Biochemist: The target is a thioesterase domain-containing protein from unclassified Betaproteobacteria.

Target sequence: MQGGMARSLGVRLISLTKKKVVAEMPIKPMHLNRAGRVNGGAIMAFADAVGAAGAVFNLPPGHRSGTIESKSNFFAAGKGPVLKAVSIPLHIGRTTSVWQTTIKNVDGGVAAIVTQTQIVIPAKSPGR

Starting minibinder: SEEEEFLRQFEEFQRVLQRFYEKAKREGDEEDAEKQRRFMEFFREHPEESAPLLVNGAEPEEAQ

Co-folded model of the target and the binder:
């Protein structure tokens, strides 16, 4: 239950390699504020999911990853019909990785840039 | 039910990941293919971690 409390954001993974994650998030009413713009929280959650996917993709066997730091800078309003994300690693180490995710509107304008640090730790029992 | 919907979305997510794996294999990139396989296995072992990445599977492509 606790791990399943994260709501589905509707993120679509487009491509995934060790050095790049490309994803989209089609915009739905759940993502919008009253002004019809995408909530900053939704953008932060989208970026976190994409950067975390990059970190998980680069995990050694028997390990898990978690976000220990995240910083968001917002440059423009997010808007439909879809947000696009590209995440790249700034650092991939034995115990940490750092991912920079750029979120763009369809017009090419940058809505946000998010940098997050992922810790790499041994996995415990399955589901822990 | 909520659980049935999660399982449907999870299976769709796994199908997307399977396509990434198959692409890496076709391209002969053994290191990438192994990472793709491990990525799929990670979410089988920790299905709750997939929740932010699940596609709302009822949405057709033309909605994009």
């Amino acid at each position: 239950m606790q791990g399943g409390m994260a709501r589905s954001l509707g993120v679509r993974l487009i491509s995934l390699t060790k050095k790049k994650v490309v994803a989209e998030m089609p915009i739905k009413p759940m993502h919008l504020n009253r002004a019809g713009r995408v909530n900053g929280g939704a953008i932060m959650a989208f970026a976190d999911a994409v950067g975390a996917a990059g970190a998980v993709f680069n995990l050694p066997p028997g390990h898990r990853s978690g976000t220990i730091e995240s910083k968001s800078n917002f440059f423009a309003a997010g808007k439909g019909p879809v947000l696009k994300a590209v995440s790249i690693p700034l650092h991939i180490g034995r115990t940490t990785s750092v991912w920079q995710t750029t979120i763009k509107n369809v017009d090419g304008g940058v809505a946000a840039i998010v940098t997050q640090t992922q810790i790499v730790i041994p996995a415990k029992s399955p589901g822990r | 039910s909520e659980e049935e919907e999660f399982l449907r979305q999870f299976e769709e997510f796994q199908r997307v990941l399977q396509r990434f794996y198959e692409k890496a294999k076709r391209e002969g990139d053994e290191e990438d293919a192994e990472k793709q396989r491990r990525f799929m296995e990670f979410f089988r072992e920790h299905p709750e971690e997939s929740a932010p990445l699940l596609v709302n599977g009822a949405e057709p492509e033309e909605a994009q």

Structural biologist: The structures and all effects on binding come from prediction, so they are informed guesses rather than measurements.

Biochemist: Take the starting binder as the template. Sort Q36N/L53R into a bin: predicted stronger binder, weaker binder or no change.

Structural biologist: Predicted much weaker, with no reliable binding geometry. In the template, Gln36 hydrogen-bonds to the target's Leu16 backbone, and Leu53 rests on the target's Val11 and Leu13. Asparagine may fall short, while arginine brings charge to a hydrophobic patch.

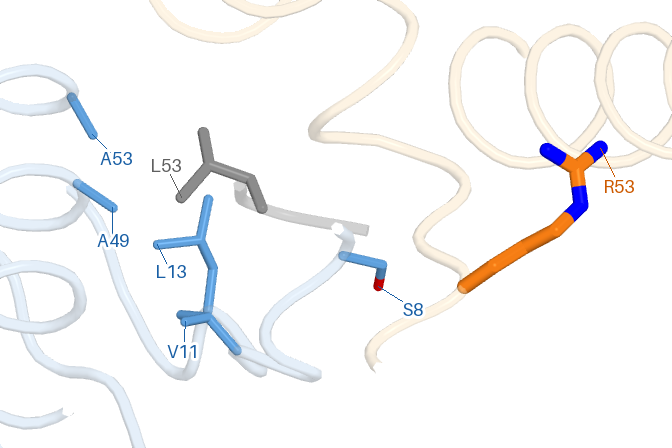
L53R, overlaid on the template's pose near target Val11 and Leu13, with the old side chain gray, the new one orange and target residues blue. Throughout, dashed lines are the polar contacts of just the one model drawn; the text follows the consensus of the predictions, so the two can differ.

Biochemist: Does predicted binding get worse or better with F20M/E31A/F42I/L54F?

Structural biologist: Much worse, most likely, and the binder's placement is uncertain. The template's Phe20 covers the target strand from Leu13 to Leu16, Glu31 pairs with target Lys18, and Phe42 meets target Val56, Leu59 and Arg64. Removing those rings and that charge could all contribute.

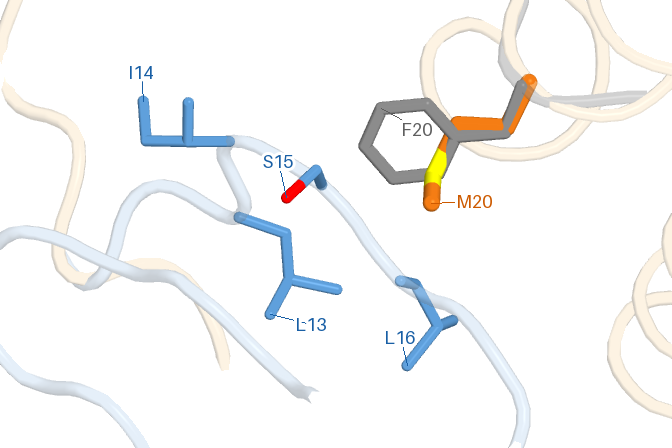
F20M, overlaid on the template's pose beside target Leu13 through Leu16.

Biochemist: Say whether Q36I/E61D is expected to hurt or help binding.

Structural biologist: It hurts badly in the prediction. Ile36, in the second helix, still touches the target's Phe57 but cannot make glutamine's hydrogen bond to target Leu16. Binder Phe20 and Phe39 also lose some packing. Position 61 has no steady contact either way, so I suspect Ile36.

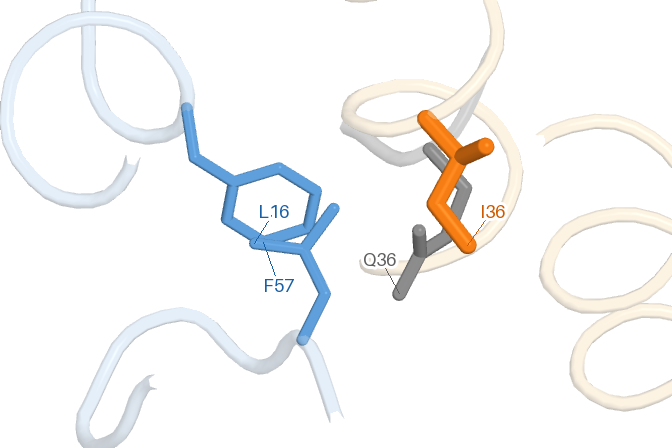
Q36I with target Leu16 and Phe57.

Biochemist: Which predicted bin takes L54F/Q64W: stronger, weaker or unchanged?

Structural biologist: Weaker. Phe54 keeps this loop's backbone hydrogen bonds to the target's Ser8 and Gly10, adds one to Val11 and leans on Ser8. Position 64 stays unengaged. Binder Phe39 loses target Leu13, but the contacts don't clearly explain the decline.

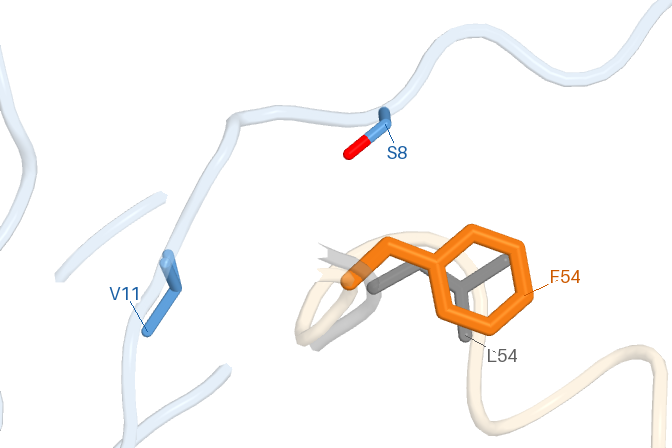
L54F with target Ser8 and Val11.

Biochemist: Is modelled binding worse or better with Q36M/L53F?

Structural biologist: Better, most likely, and this becomes the template. Met36 gives up glutamine's hydrogen bond but packs against the target's Leu16 and Phe57. Phe53, in the third helix, keeps target Val11 and Leu13 and extends to Ala49. Binder Asp29 also gains a salt bridge to target Lys18. Fuller hydrophobic coverage is a plausible reason, though neither replacement is isolated.

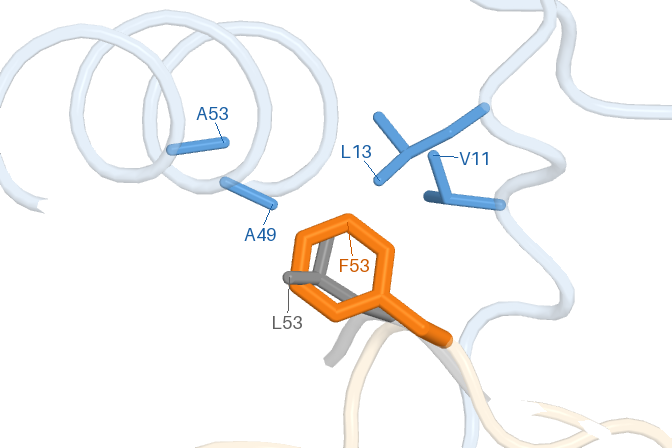
L53F with target Val11, Leu13, Ala49 and Ala53.

Biochemist: Does M36V/F53M hurt or help predicted binding?

Structural biologist: It hurts considerably. Met53 touches the same target residues as phenylalanine, but Val36 loses the target's Leu16 and retains only Phe57. That echoes isoleucine, suggesting that position 36 needs a long, unbranched side chain.

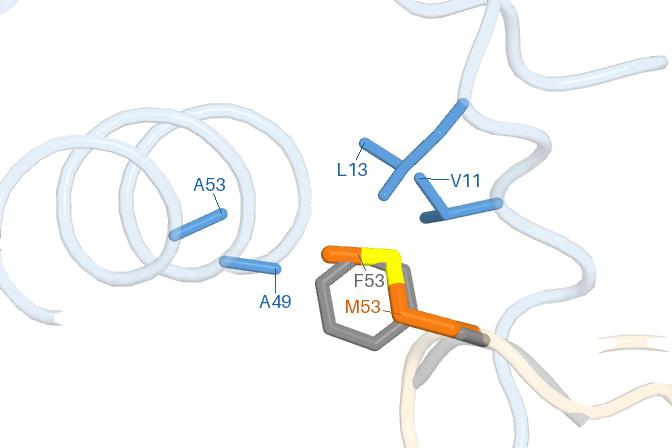
F53M with target Val11, Leu13, Ala49 and Ala53.

Biochemist: Sort D29N/R38Y/F39Y/E62I: predicted stronger, weaker or no change?

Structural biologist: Far weaker, without a dependable pose. The template's Phe39 sits among the target's Leu16, Ala53, Val56 and Phe57, where a tyrosine hydroxyl may lack a partner. Asn29 also removes a charge facing target Lys18, and Tyr38 replaces an arginine that hydrogen-bonds to the target's Leu59 backbone.

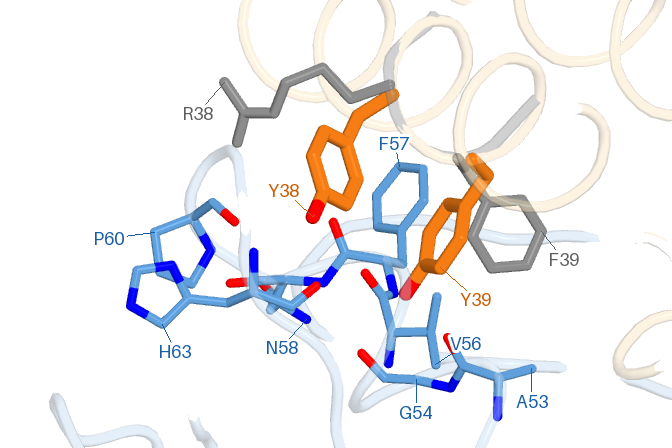
F39Y and R38Y, overlaid on the template's pose near target Ala53, Val56, Phe57 and Pro60.

Biochemist: Would you expect worse or better binding from D29G/F39W?

Structural biologist: Much worse, most likely; no convincing complex emerges. Glycine cannot make Asp29's salt bridge to the target's Lys18, and tryptophan may be too bulky for the hydrophobic site that Phe39 occupies.

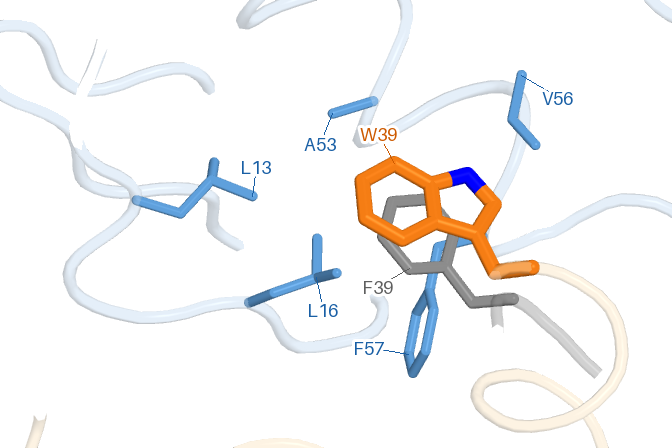
F39W with target Leu13, Leu16, Ala53, Val56 and Phe57.

Biochemist: Say whether F39W/A51Y hurts or helps in the prediction.

Structural biologist: It hurts severely, again leaving the placement unresolved. The template's Ala51 only grazes the target loop from Arg7 to Leu9, which tyrosine might crowd. Trp39 is shared with the previous variant, strengthening the suspicion about its size without proving it.

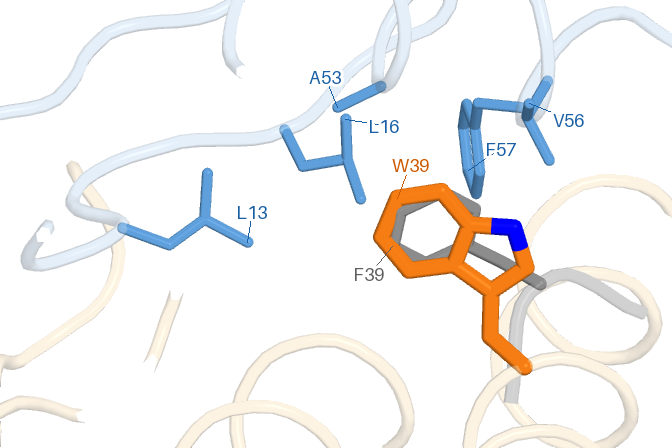
F39W amid target Leu16, Ala53, Val56 and Phe57.

Biochemist: Which bin do you expect for D29R/M36G/F53D/L54I?

Structural biologist: Predicted much weaker, with no trustworthy pose. Arg29 may repel the target's Lys18, Gly36 removes methionine's packing and can loosen a helix, and Asp53 puts a charge where phenylalanine covers target Val11, Leu13 and Ala49. Ile54's effect is hidden among these.

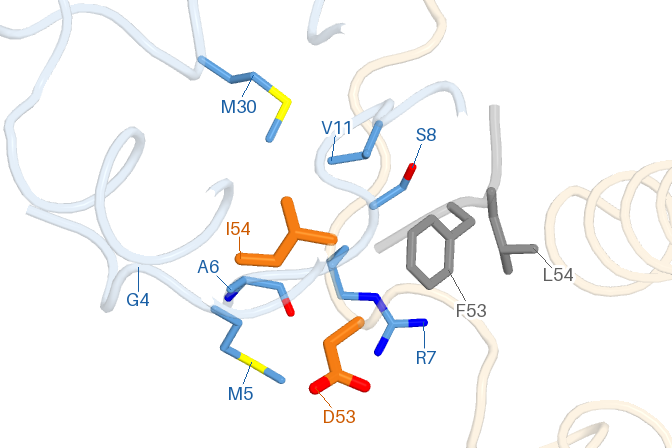
F53D and L54I, overlaid on the template's pose near target Arg7, Ser8 and Val11.

Biochemist: Does modelled binding get worse or better with F13W/L17F/E31K/F39M?

Structural biologist: Far worse, most likely, and the docking is uncertain. The first helix's Phe13 touches the target's Leu13, with Leu17 just brushing it, so larger rings may crowd that spot. Lys31 reverses a charge paired with target Lys18, and Met39 removes a central aromatic ring.

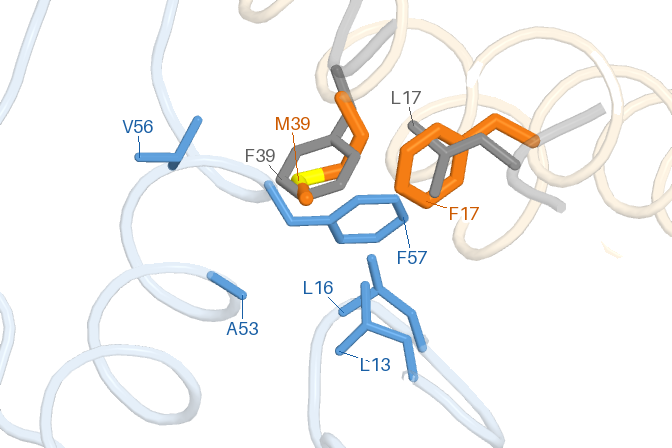
F39M and L17F, overlaid on the template's pose near target Leu13, Leu16 and Phe57.

Biochemist: Is E31R/F42M/F53K/E62L predicted to hurt or help?

Structural biologist: To hurt greatly, with no credible arrangement of the complex. Arg31 turns the salt bridge with the target's Lys18 into likely repulsion, and Lys53 offers charge to hydrophobic target residues. Met42 also replaces a ring resting on target Val56, so the blame cannot be apportioned.

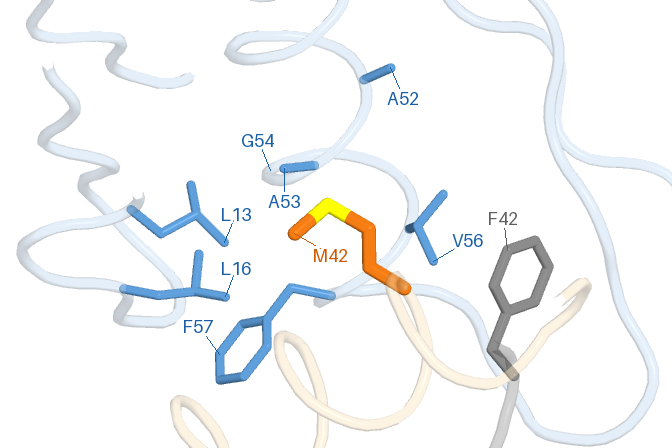
F42M, overlaid on the template's pose near target Ala53, Val56 and Phe57.

Biochemist: Sort E31D/E59D: predicted stronger, weaker or no change?

Structural biologist: Essentially no change, so the template stays. Asp31 loses glutamate's packing against the target's Lys18 but preserves the salt bridge, suggesting that charge matters more than length here. Position 59 has no lasting contact before or after.

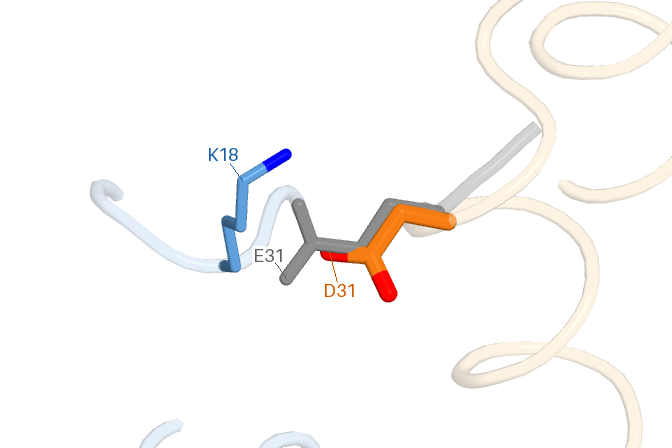
E31D with target Lys18.

Biochemist: Should predicted binding be worse or better with F20W/R38F?

Structural biologist: Much worse, most likely, with no well-defined pose. Tryptophan may not fit where Phe20 lies along the target strand from Leu13 to Leu16. Phe38 cannot reproduce arginine's hydrogen bond to the target's Leu59 backbone, whatever packing it might offer target Pro61.

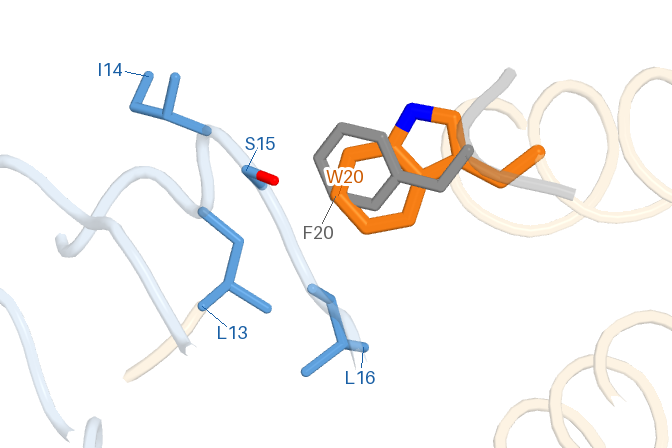
F20W with target Leu13 through Leu16.

Biochemist: Say whether R38E/F42A hurts or helps modelled binding.

Structural biologist: It hurts a great deal. Glu38 loses the target's Leu59 and Pro61, and Ala42 no longer reaches Val56. The binder shifts, picking up contacts elsewhere but losing several with target Lys18. This stretch of the second helix seems to help hold the binder in position.

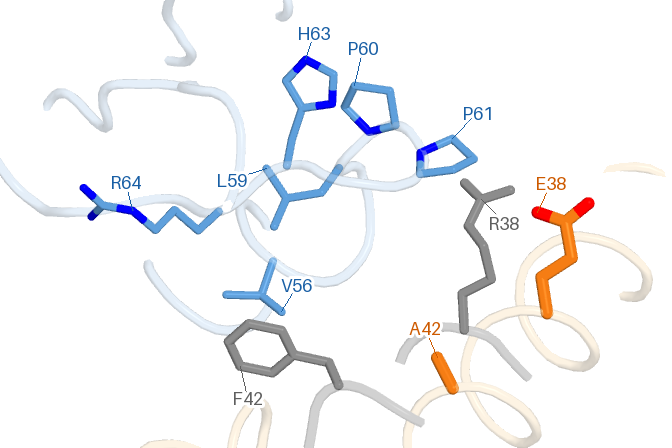
R38E and F42A with target Val56, Leu59, Pro61 and Arg64.

Biochemist: Which predicted bin suits F13D/V16K/F42I/A51L?

Structural biologist: Much weaker, with a shifted pose. Asp13 gives up phenylalanine's packing on the target's Leu13, Ile42 only skims target Val56, and Leu51 finds no steady partner. Lys16 gains packing and a hydrogen bond to target Leu13, apparently too little to offset the lost rings.

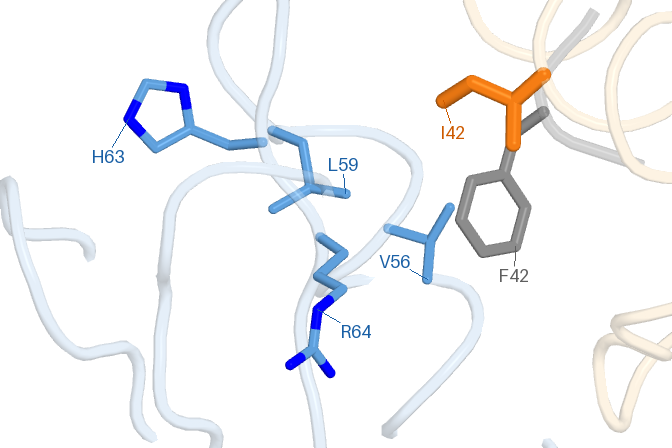
F42I with target Val56, Leu59, His63 and Arg64.

Biochemist: Do you expect binding to get worse or better with P52V/E62W?

Structural biologist: Most likely neither, and the template is kept. Val52 retains proline's backbone hydrogen bonds to the target's Gly10 and Val11, still touches Ala49 and adds Leu9. Binder Phe53 loses target Ala49, while Trp62 stays uninvolved. Backbone bonding may explain why another small hydrophobic residue serves.

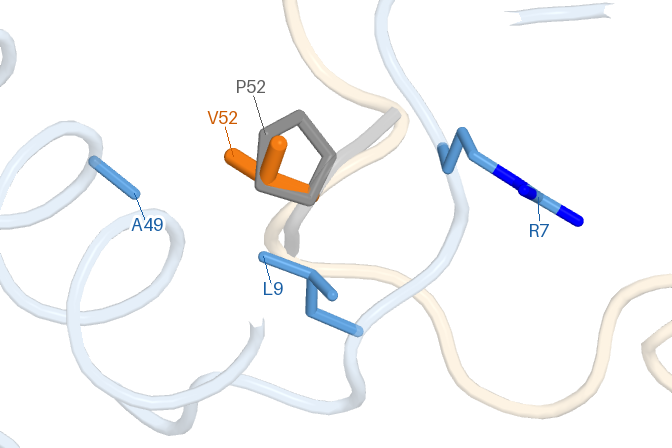
P52V with target Arg7, Leu9 and Ala49.

Biochemist: Does L17Q/L54F hurt or help in the prediction?

Structural biologist: Neither, so it isn't adopted. Gln17 loses only a marginal touch on the target's Leu13. Position 54 trades a backbone hydrogen bond to target Ser8 for one to Gly10. Phe54's earlier showing may therefore depend on the template or the accompanying replacement.

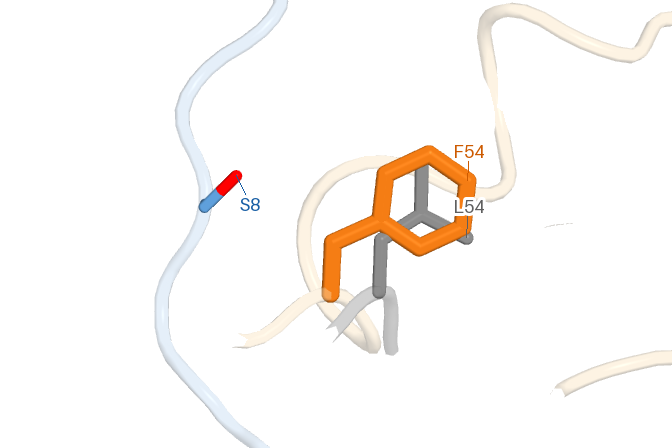
L54F with target Ser8.

Biochemist: Sort D32N/F42Y/H46F/E59D: predicted stronger, weaker or no change?

Structural biologist: Predicted stronger, and it becomes the template. Asn32 gives up aspartate's contacts with the target's Lys18 but hydrogen-bonds to the Leu16 backbone, as its amide can donate hydrogen bonds. Tyr42 keeps target Val56, adds Leu59 and Arg64, and hydrogen-bonds to the Ser65 backbone. Phe46 packs on target Arg64 and Ala123, where histidine had no steady contact.

Asp59 pairs with target Lys28, which it did not do alongside E31D, perhaps because the pose now shifts. Binder Asp29 loses its salt bridge. The broader interface plausibly explains the gain, but no single replacement earns the credit.

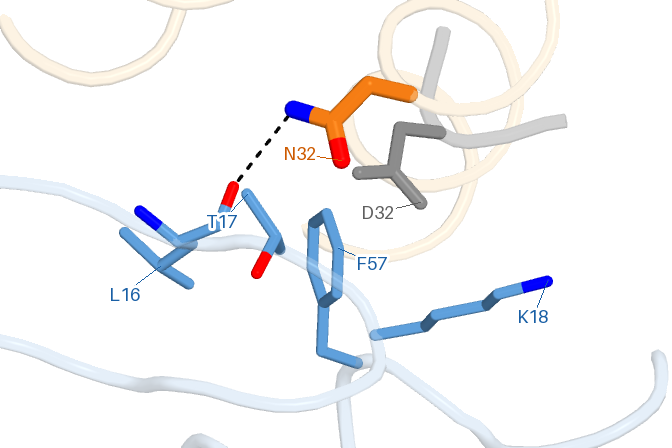
D32N with target Leu16, Thr17, Lys18 and Phe57.

Biochemist: Which design is best overall?

Structural biologist: That one, carrying D32N/Q36M/F42Y/H46F/L53F/E59D. It has a confidently modelled interface and is predicted to bind far better than the start.

Final sequence: SEEEEFLRQFEEFQRVLQRFYEKAKREGDEENAEKMRRFMEYFREFPEESAPFLVNGADPEEAQ

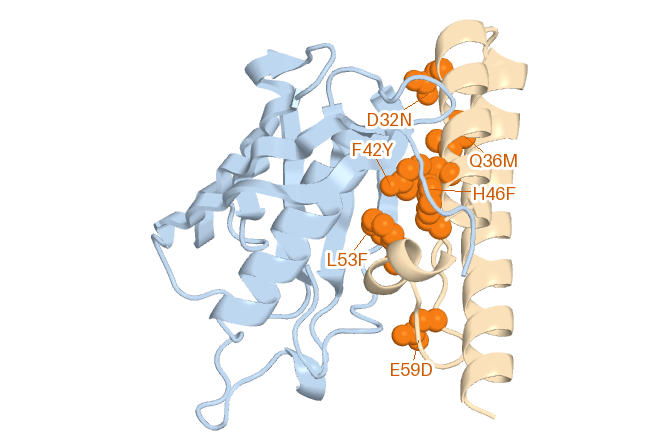
The final complex, with the target pale blue, the binder pale orange and side chains that differ from the start as orange spheres.

Biochemist: What does this target want from a binder?

Structural biologist: The predictions favor a hydrophobic center. Binder Phe13, Phe20, Phe39 and Phe53 converge on the target's Leu13, while Phe39 and the long, unbranched Met36 cover target Leu16 and Phe57. Aromatic Tyr42 and Phe46 extend the interface to target Arg64.

Around that center, they favor hydrogen bonds to the target backbone, from the side chains of Asn32 and Tyr42 and the main chain at 52 and 54. Acidic residues suit the rim: binder position 31 faces target Lys18, Glu48 and Glu49 face target Arg64, and Asp59 faces target Lys28. Binder Arg38 is worth keeping against target Pro61.

They argue against short or beta-branched residues at 36, charge at 53, positive charge at 31, tryptophan at 20, losing the ring at 42 and replacing Phe39. These cautions remain inferences, because every replacement comes in company with others.